Scientist: An aspartate sits on an exposed strand of our target, close to a glutamate. The target is a hexapeptide transferase family protein from Rickettsiales.

Its sequence is: MHILPKSSSLIGDVEIGSNSSIWFNTVLRGDVESIKIGNNTNVQDGSVIYTSRFNRPVEIGETIGHLSLIHACTIHNNAFIGMSATIMDYAVIEEHAFIAAGSLIPPKKIIKSQELWMGSPAKFVRYLTDQDLEYMQDNVRNYVELANVYKILV

The starting minibinder is: SLEPIELDGGIERLPRGDEVLLVFRFRHNGEPRDGVADLPASEASEAAVLARVRQFARRRPLRVVNRN

Predicted structure:
Amino acid sequence: MHILPKSSSLIGDVEIGSNSSIWFNTVLRGDVESIKIGNNTNVQDGSVIYTSRFNRPVEIGETIGHLSLIHACTIHNNAFIGMSATIMDYAVIEEHAFIAAGSLIPPKKIIKSQELWMGSPAKFVRYLTDQDLEYMQDNVRNYVELANVYKILV
Amino acid sequence: SLEPIELDGGIERLPRGDEVLLVFRFRHNGEPRDGVADLPASEASEAAVLARVRQFARRRPLRVVNRN
């Protein structure tokens, strides 16, 4: 069972994969096009996901950091969106990309696999190391465990 | 043609003020997933709930399995 706190707002059609969690004070607006949340995906506190009529359904995986704005874009599996990031319309965040905290990804940008991007507007910084990829995987595992703890405690 | 979306059990209703969230488990191509759909609480008859879940499924047929 997914965690759906009373403080979360889900509007329209939202599909959620296995071991995924939707955290406190989130807003998921799938009322124009649906929102598809992948497996092992965490949508952290205060984040907002929005779709648009002329966009494809939004697919989201795997880490959406606190207070992020995901606006009519595609985030592939194993991507990491740092807290307070803004991902704008038609942007594509490829598998294993890392968006640093506080970054802004302009519309239509394509962030390639294993790239670290940072800033507002974001710039390419470097390729990810094995240690970076391990950190991202550890974060996913921690949120899967935390979601299970909350289901047990409520 | 579209593959059917198979409901695995019933539809749970979570009150959220003037809305109700419909939460249901389904399978699509054998993969288990959860669906969440909103409906005005004033319009949450049994028939309206089923119609709303059919809307979530788009034009895919619904088939209920493993009733609880």

Colleague: The binder's fourth strand pairs with that strand, and its helix lies over the target's Asp13 and Glu15. All structures and outcomes here are model predictions, plausible but unverified by measurement. Changed residues are the binder's; their partners are the target's.

Scientist: What is the expected effect of tryptophan in place of Asp34 and isoleucine in place of Val36? On that fourth strand, Asp34 hydrogen-bonds to His2 and Val36 touches Leu10.

Colleague: Expected to enhance binding, so this becomes the parent sequence. Trp34 rests against His2, Ile36 also reaches Leu4 and Ile16, and both keep their backbone pairing. Added nonpolar contact may explain it.

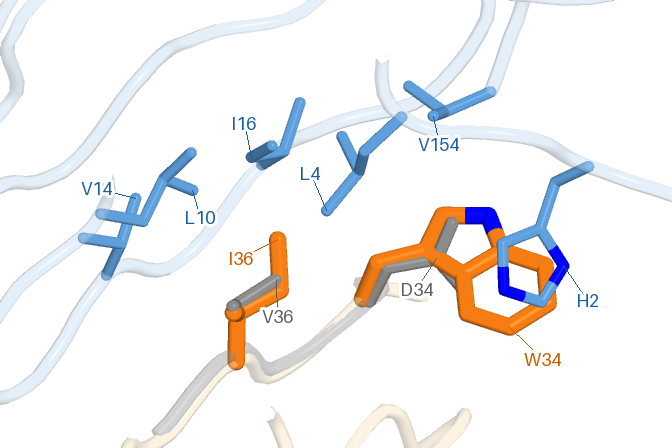
Tryptophan at 34 and isoleucine at 36 near His2, Leu4 and Leu10, with old side chains gray, new ones orange and target residues blue. In every panel, a dashed line is a polar contact in that particular model; the text follows the consensus of the predictions, so the two can differ.

Scientist: Rate leucine in place of Phe26, which lies against Glu15, with isoleucine in place of Glu31, which grazes Asn39.

Colleague: Negative for affinity, most likely. Neither new residue holds a contact; leucine may be too short to reach Glu15.

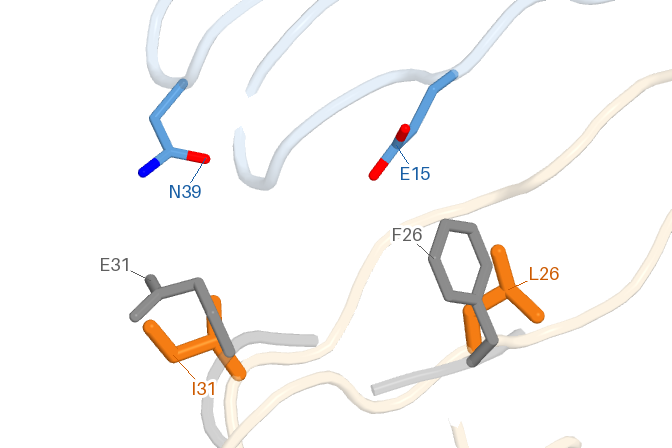
Leucine at 26 and isoleucine at 31, with Glu15 and Asn39.

Scientist: How would you label tyrosine in place of Trp34, beside His2, with threonine in place of Asp38, which touches Ile11 and bonds to Gly12's backbone?

Colleague: A predicted loss. Tyr34 trades His2 for Ile3 and Val154, and Thr38 adds backbone pairing with Gly12. The binder's Leu14 and Arg16 let go of Leu4, which may outweigh that.

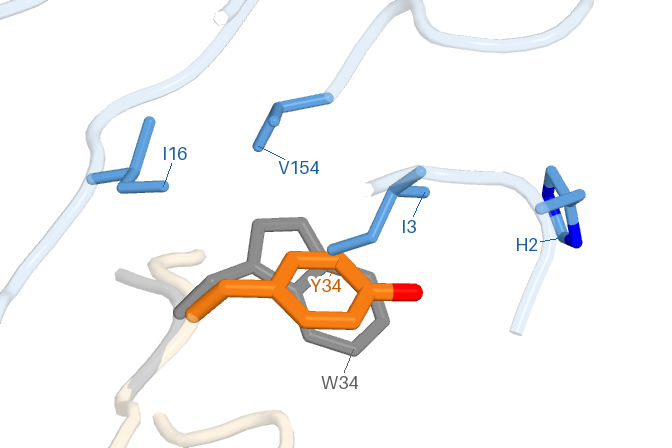
Tyrosine at 34, with His2, Ile3 and Val154.

Scientist: On the helix, Arg52 bonds to Gly12 and forms a salt bridge with Asp13, while Phe56 covers Asp13 through Glu15. What about lysine in place of Arg52 and tryptophan in place of Phe56?

Colleague: Expected to diminish binding. Trp56 hydrogen-bonds to Asp13 and Val14, but Lys52 loses contact. The binder shifts and its Arg16 leaves Leu4 and Lys6, a possible cost.

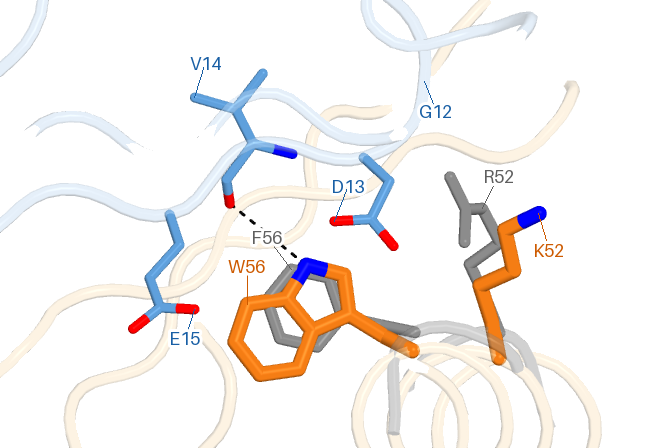
Lysine at 52 and tryptophan at 56, with Gly12 through Glu15.

Scientist: Rate valine in place of Ile36, which touches Leu4, Leu10 and Ile16, with glycine in place of Pro61, a loop residue without steady contact.

Colleague: Positive, most likely, making this the parent sequence. Val36 gives up Ile16, Trp34 moves from His2 to Ile3, and the binder's Arg33 settles against Glu15 and Gly17. Gly61 holds no contact. The strand may seat better, though neither change can be credited alone.

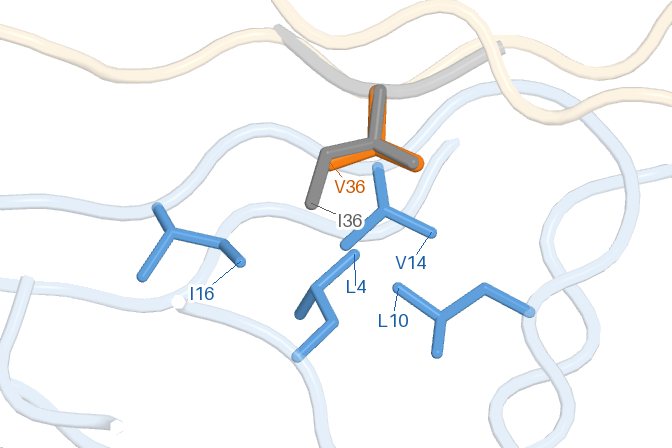
Valine at 36, with Leu4, Leu10 and Ile16.

Scientist: Label leucine in place of Phe26 with lysine in place of Arg33. Both old residues touch Glu15; Arg33 also forms a salt bridge with it and bonds to Ile37's backbone.

Colleague: A modelled loss. Lys33 keeps the bridge but loses Gly17 and Ile37, and Leu26 again misses Glu15. Charge alone seems insufficient.

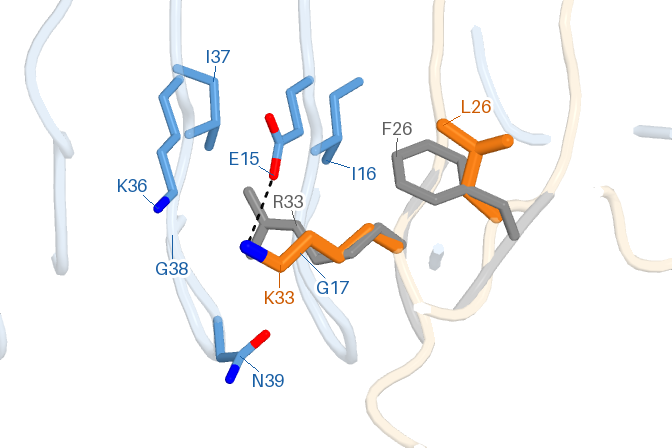
Lysine at 33 and leucine at 26, with Glu15, Gly17 and Ile37.

Scientist: What do you expect from methionine in place of Arg52 and tyrosine in place of Phe56, both now contacting Asp13?

Colleague: Much weaker predicted binding. Uncharged Met52 loses the salt bridge, and Tyr56 bonds to Val14's backbone but leaves Glu15. Poorer coverage of the acidic pair may be responsible.

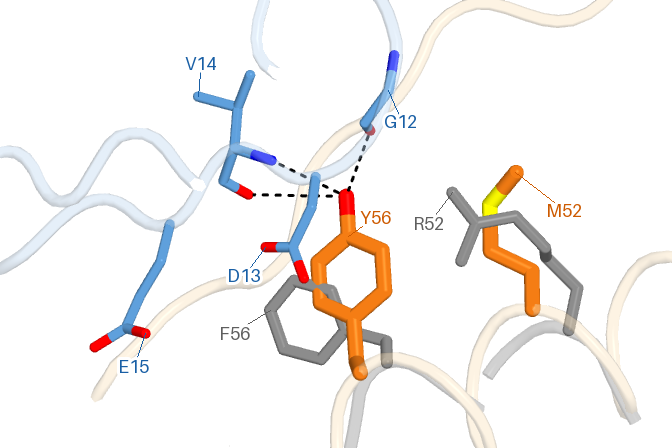
Methionine at 52 and tyrosine at 56, with Asp13, Val14 and Glu15.

Scientist: Rate arginine in place of Glu31, at the fringe of Asn39, with lysine in place of Arg59, which reaches from the helix to bridge Asp13.

Colleague: Negative, most likely. Arg31 still skims Asn39 and Lys59 keeps the bridge, so the contacts don't explain it.

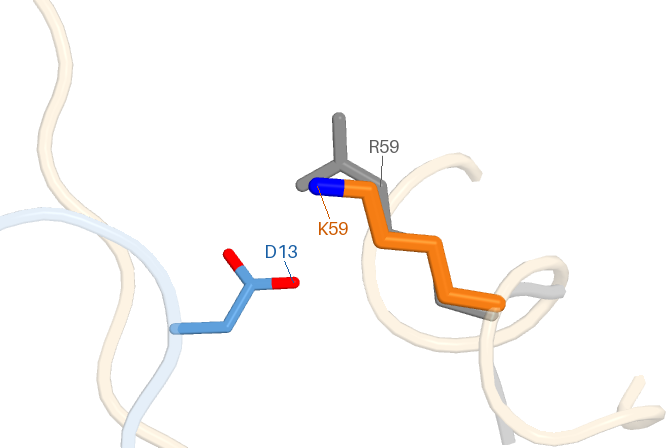
Lysine at 59, with Asp13.

Scientist: Your label for glutamate in place of Asp38, which meets Ile11 and Gly12, with tryptophan in place of Phe56, over Asp13 through Glu15?

Colleague: A predicted loss. Trp56 keeps that coverage and bonds to Val14, but Glu38 loses backbone pairing with Gly12, perhaps loosening the strand's end.

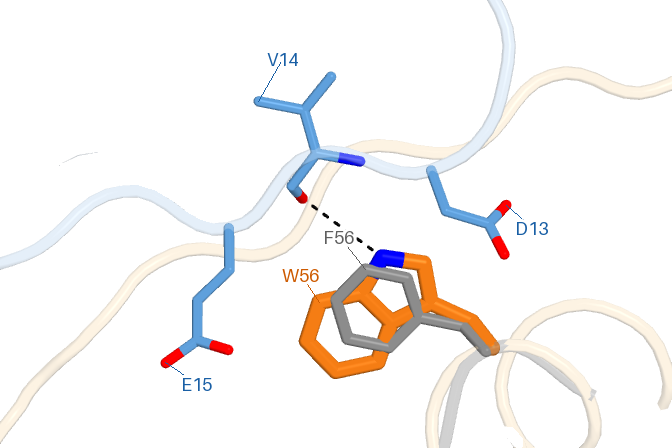
Tryptophan at 56, with Asp13, Val14 and Glu15.

Scientist: Arg16, on the second strand, bonds to Pro5's backbone and leans on Lys6. What of lysine in place of Arg16, with alanine in place of Glu31, near Asn39?

Colleague: Expected to diminish binding. Lys16 bonds to the backbones of Pro5, Lys6 and Ser8 but no longer leans on Lys6, and Ala31 holds no contact. Those extra bonds apparently don't compensate.

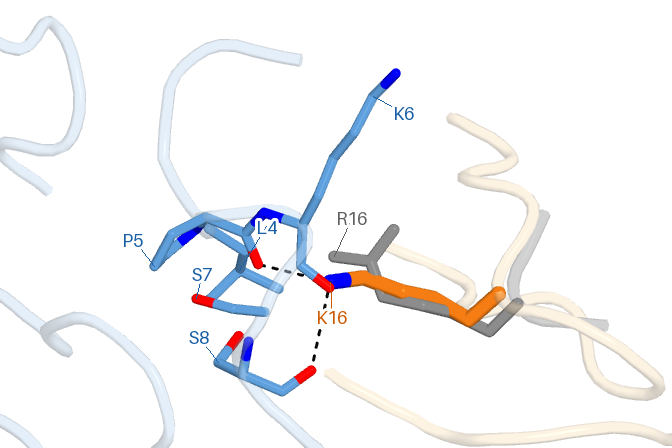
Lysine at 16, with Pro5, Lys6 and Ser8.

Scientist: Rate tryptophan in place of Glu31, beside Asn39, with tyrosine in place of Arg33, the partner of Glu15, Gly17 and Ile37.

Colleague: Strongly negative, most likely. The model finds no reliable arrangement for the complex. Removing a salt bridge while adding bulky rings could be why.

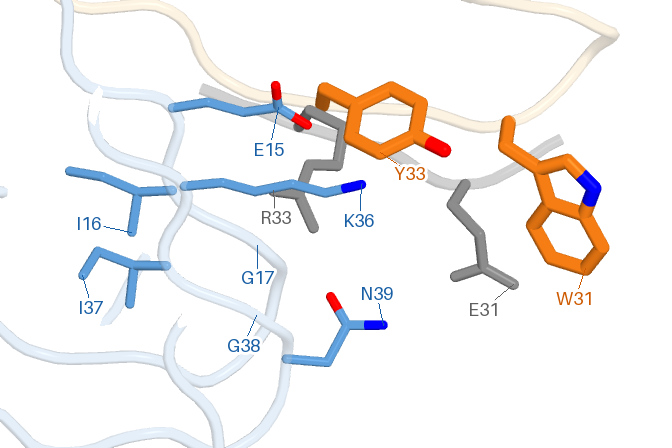
Tyrosine at 33 and tryptophan at 31, with Glu15, Ile37 and Asn39.

Scientist: Label tryptophan in place of Phe56 with glutamate in place of Arg59. Phe56 covers the acidic pair and Arg59 bridges Asp13.

Colleague: A large predicted loss, with the binder's placement uncertain. Glu59 would plausibly repel Asp13, though every variant carrying Trp56 has also fared worse.

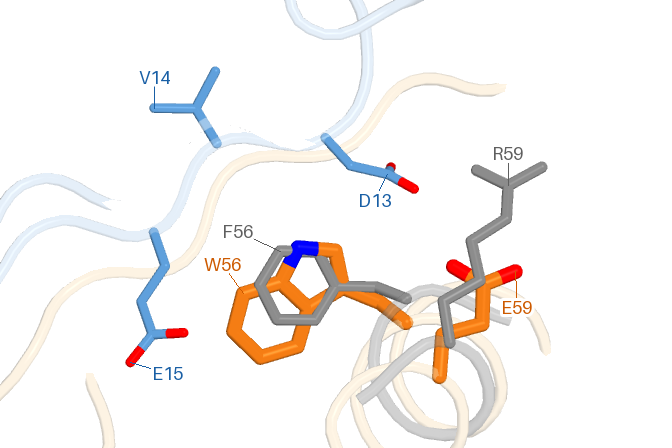
Tryptophan at 56 and glutamate at 59, with Asp13 and Glu15.

Scientist: What should glutamine in place of Arg33, Glu15's partner, do alongside isoleucine in place of Val36, which touches Leu4 and Leu10?

Colleague: Expected to diminish binding. Ile36 adds Ile3 and Ile16, but neutral Gln33 only brushes the target. Isoleucine was part of an earlier gain, so I suspect the missing arginine.

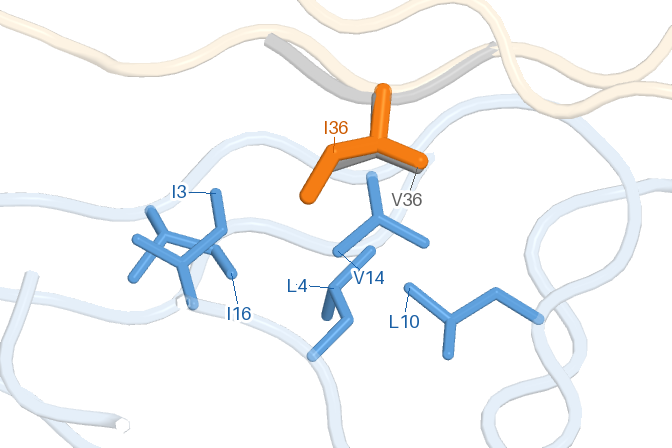
Isoleucine at 36, with Ile3, Leu4, Leu10 and Ile16.

Scientist: Rate tyrosine in place of Arg16, against Pro5 and Lys6, with glutamine in place of Arg59, which bridges Asp13.

Colleague: Strongly negative, most likely. No convincing complex emerges, perhaps because separate anchors go at once.

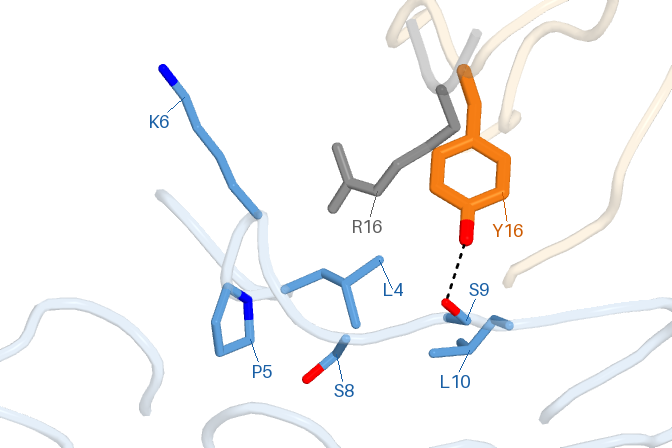
Tyrosine at 16, with Pro5, Lys6 and Ser8.

Scientist: Label isoleucine in place of Arg13, a second-strand residue without steady contact, with valine in place of Ala37, which grazes Gly12 and Asp13.

Colleague: A predicted gain, and the new parent sequence. Val37 presses against Asp13 and the binder's Glu31 bonds to Asn39, although Arg52 loses its salt bridge and Phe56 leaves Val14. Ile13 stays out of contact. Both new residues are beta-branched and may steady their strands.

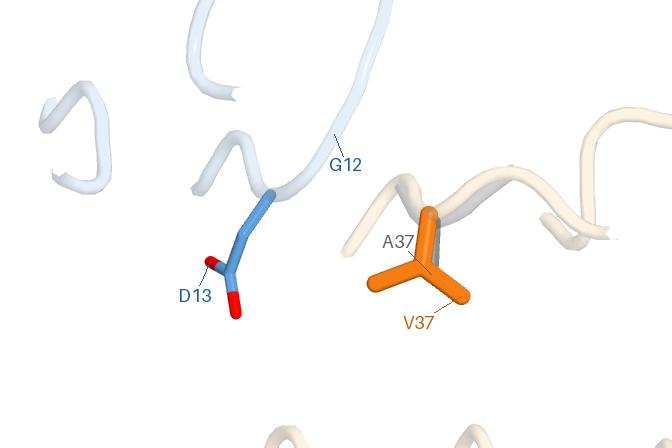
Valine at 37, with Gly12 and Asp13.

Scientist: What is expected of tryptophan in place of Val36, against Leu4 and Leu10, with valine in place of Arg59, Asp13's partner?

Colleague: Much weaker predicted binding. Trp36 adds Ile3 and Ile16, but the binder's Leu21 and Val23 lose Leu10 and Ile3, and Val59 hardly reaches Asp13. Crowding and the lost bridge may both contribute.

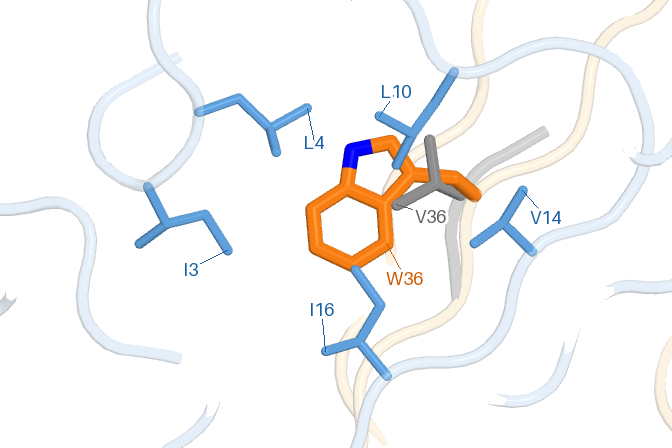
Tryptophan at 36, with Ile3, Leu4, Leu10 and Ile16.

Scientist: Which design comes out best?

Colleague: The one carrying Ile13, Trp34, Val37 and Gly61, predicted to bind far better than the start.

Its sequence is: SLEPIELDGGIEILPRGDEVLLVFRFRHNGEPRWGVVDLPASEASEAAVLARVRQFARRRGLRVVNRN

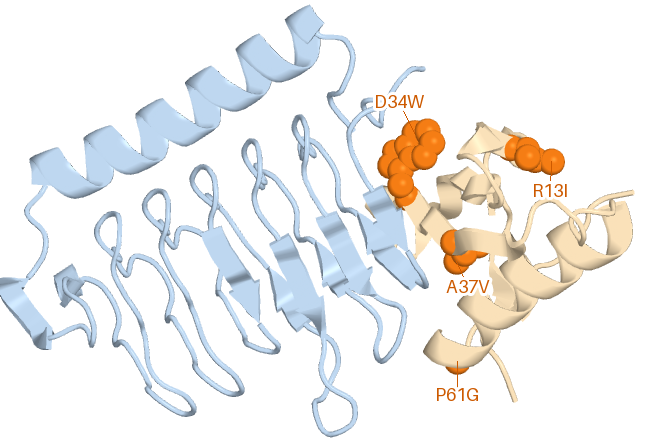
The final complex, target pale blue and binder pale orange, with side chains that differ from the start as orange spheres.

Scientist: So what does this target want?

Colleague: The predictions favor a strand whose positions 34, 36 and 38 pair with the target's Ile16, Val14 and Gly12. They favor tryptophan at 34 by the target's amino terminus, a compact aliphatic residue at 36, valine at 37 and aspartate at 38. Around the target's Asp13 and Glu15, they prefer arginines at 33, 52 and 59 and phenylalanines at 26 and 56, while the binder's Arg16 holds the Pro5 loop.

Because changes came in pairs, individual preferences remain tentative. Still, the predictions argue against replacing those arginines, even with lysine, putting an acid at 59, or adding bulk at 36 and 56.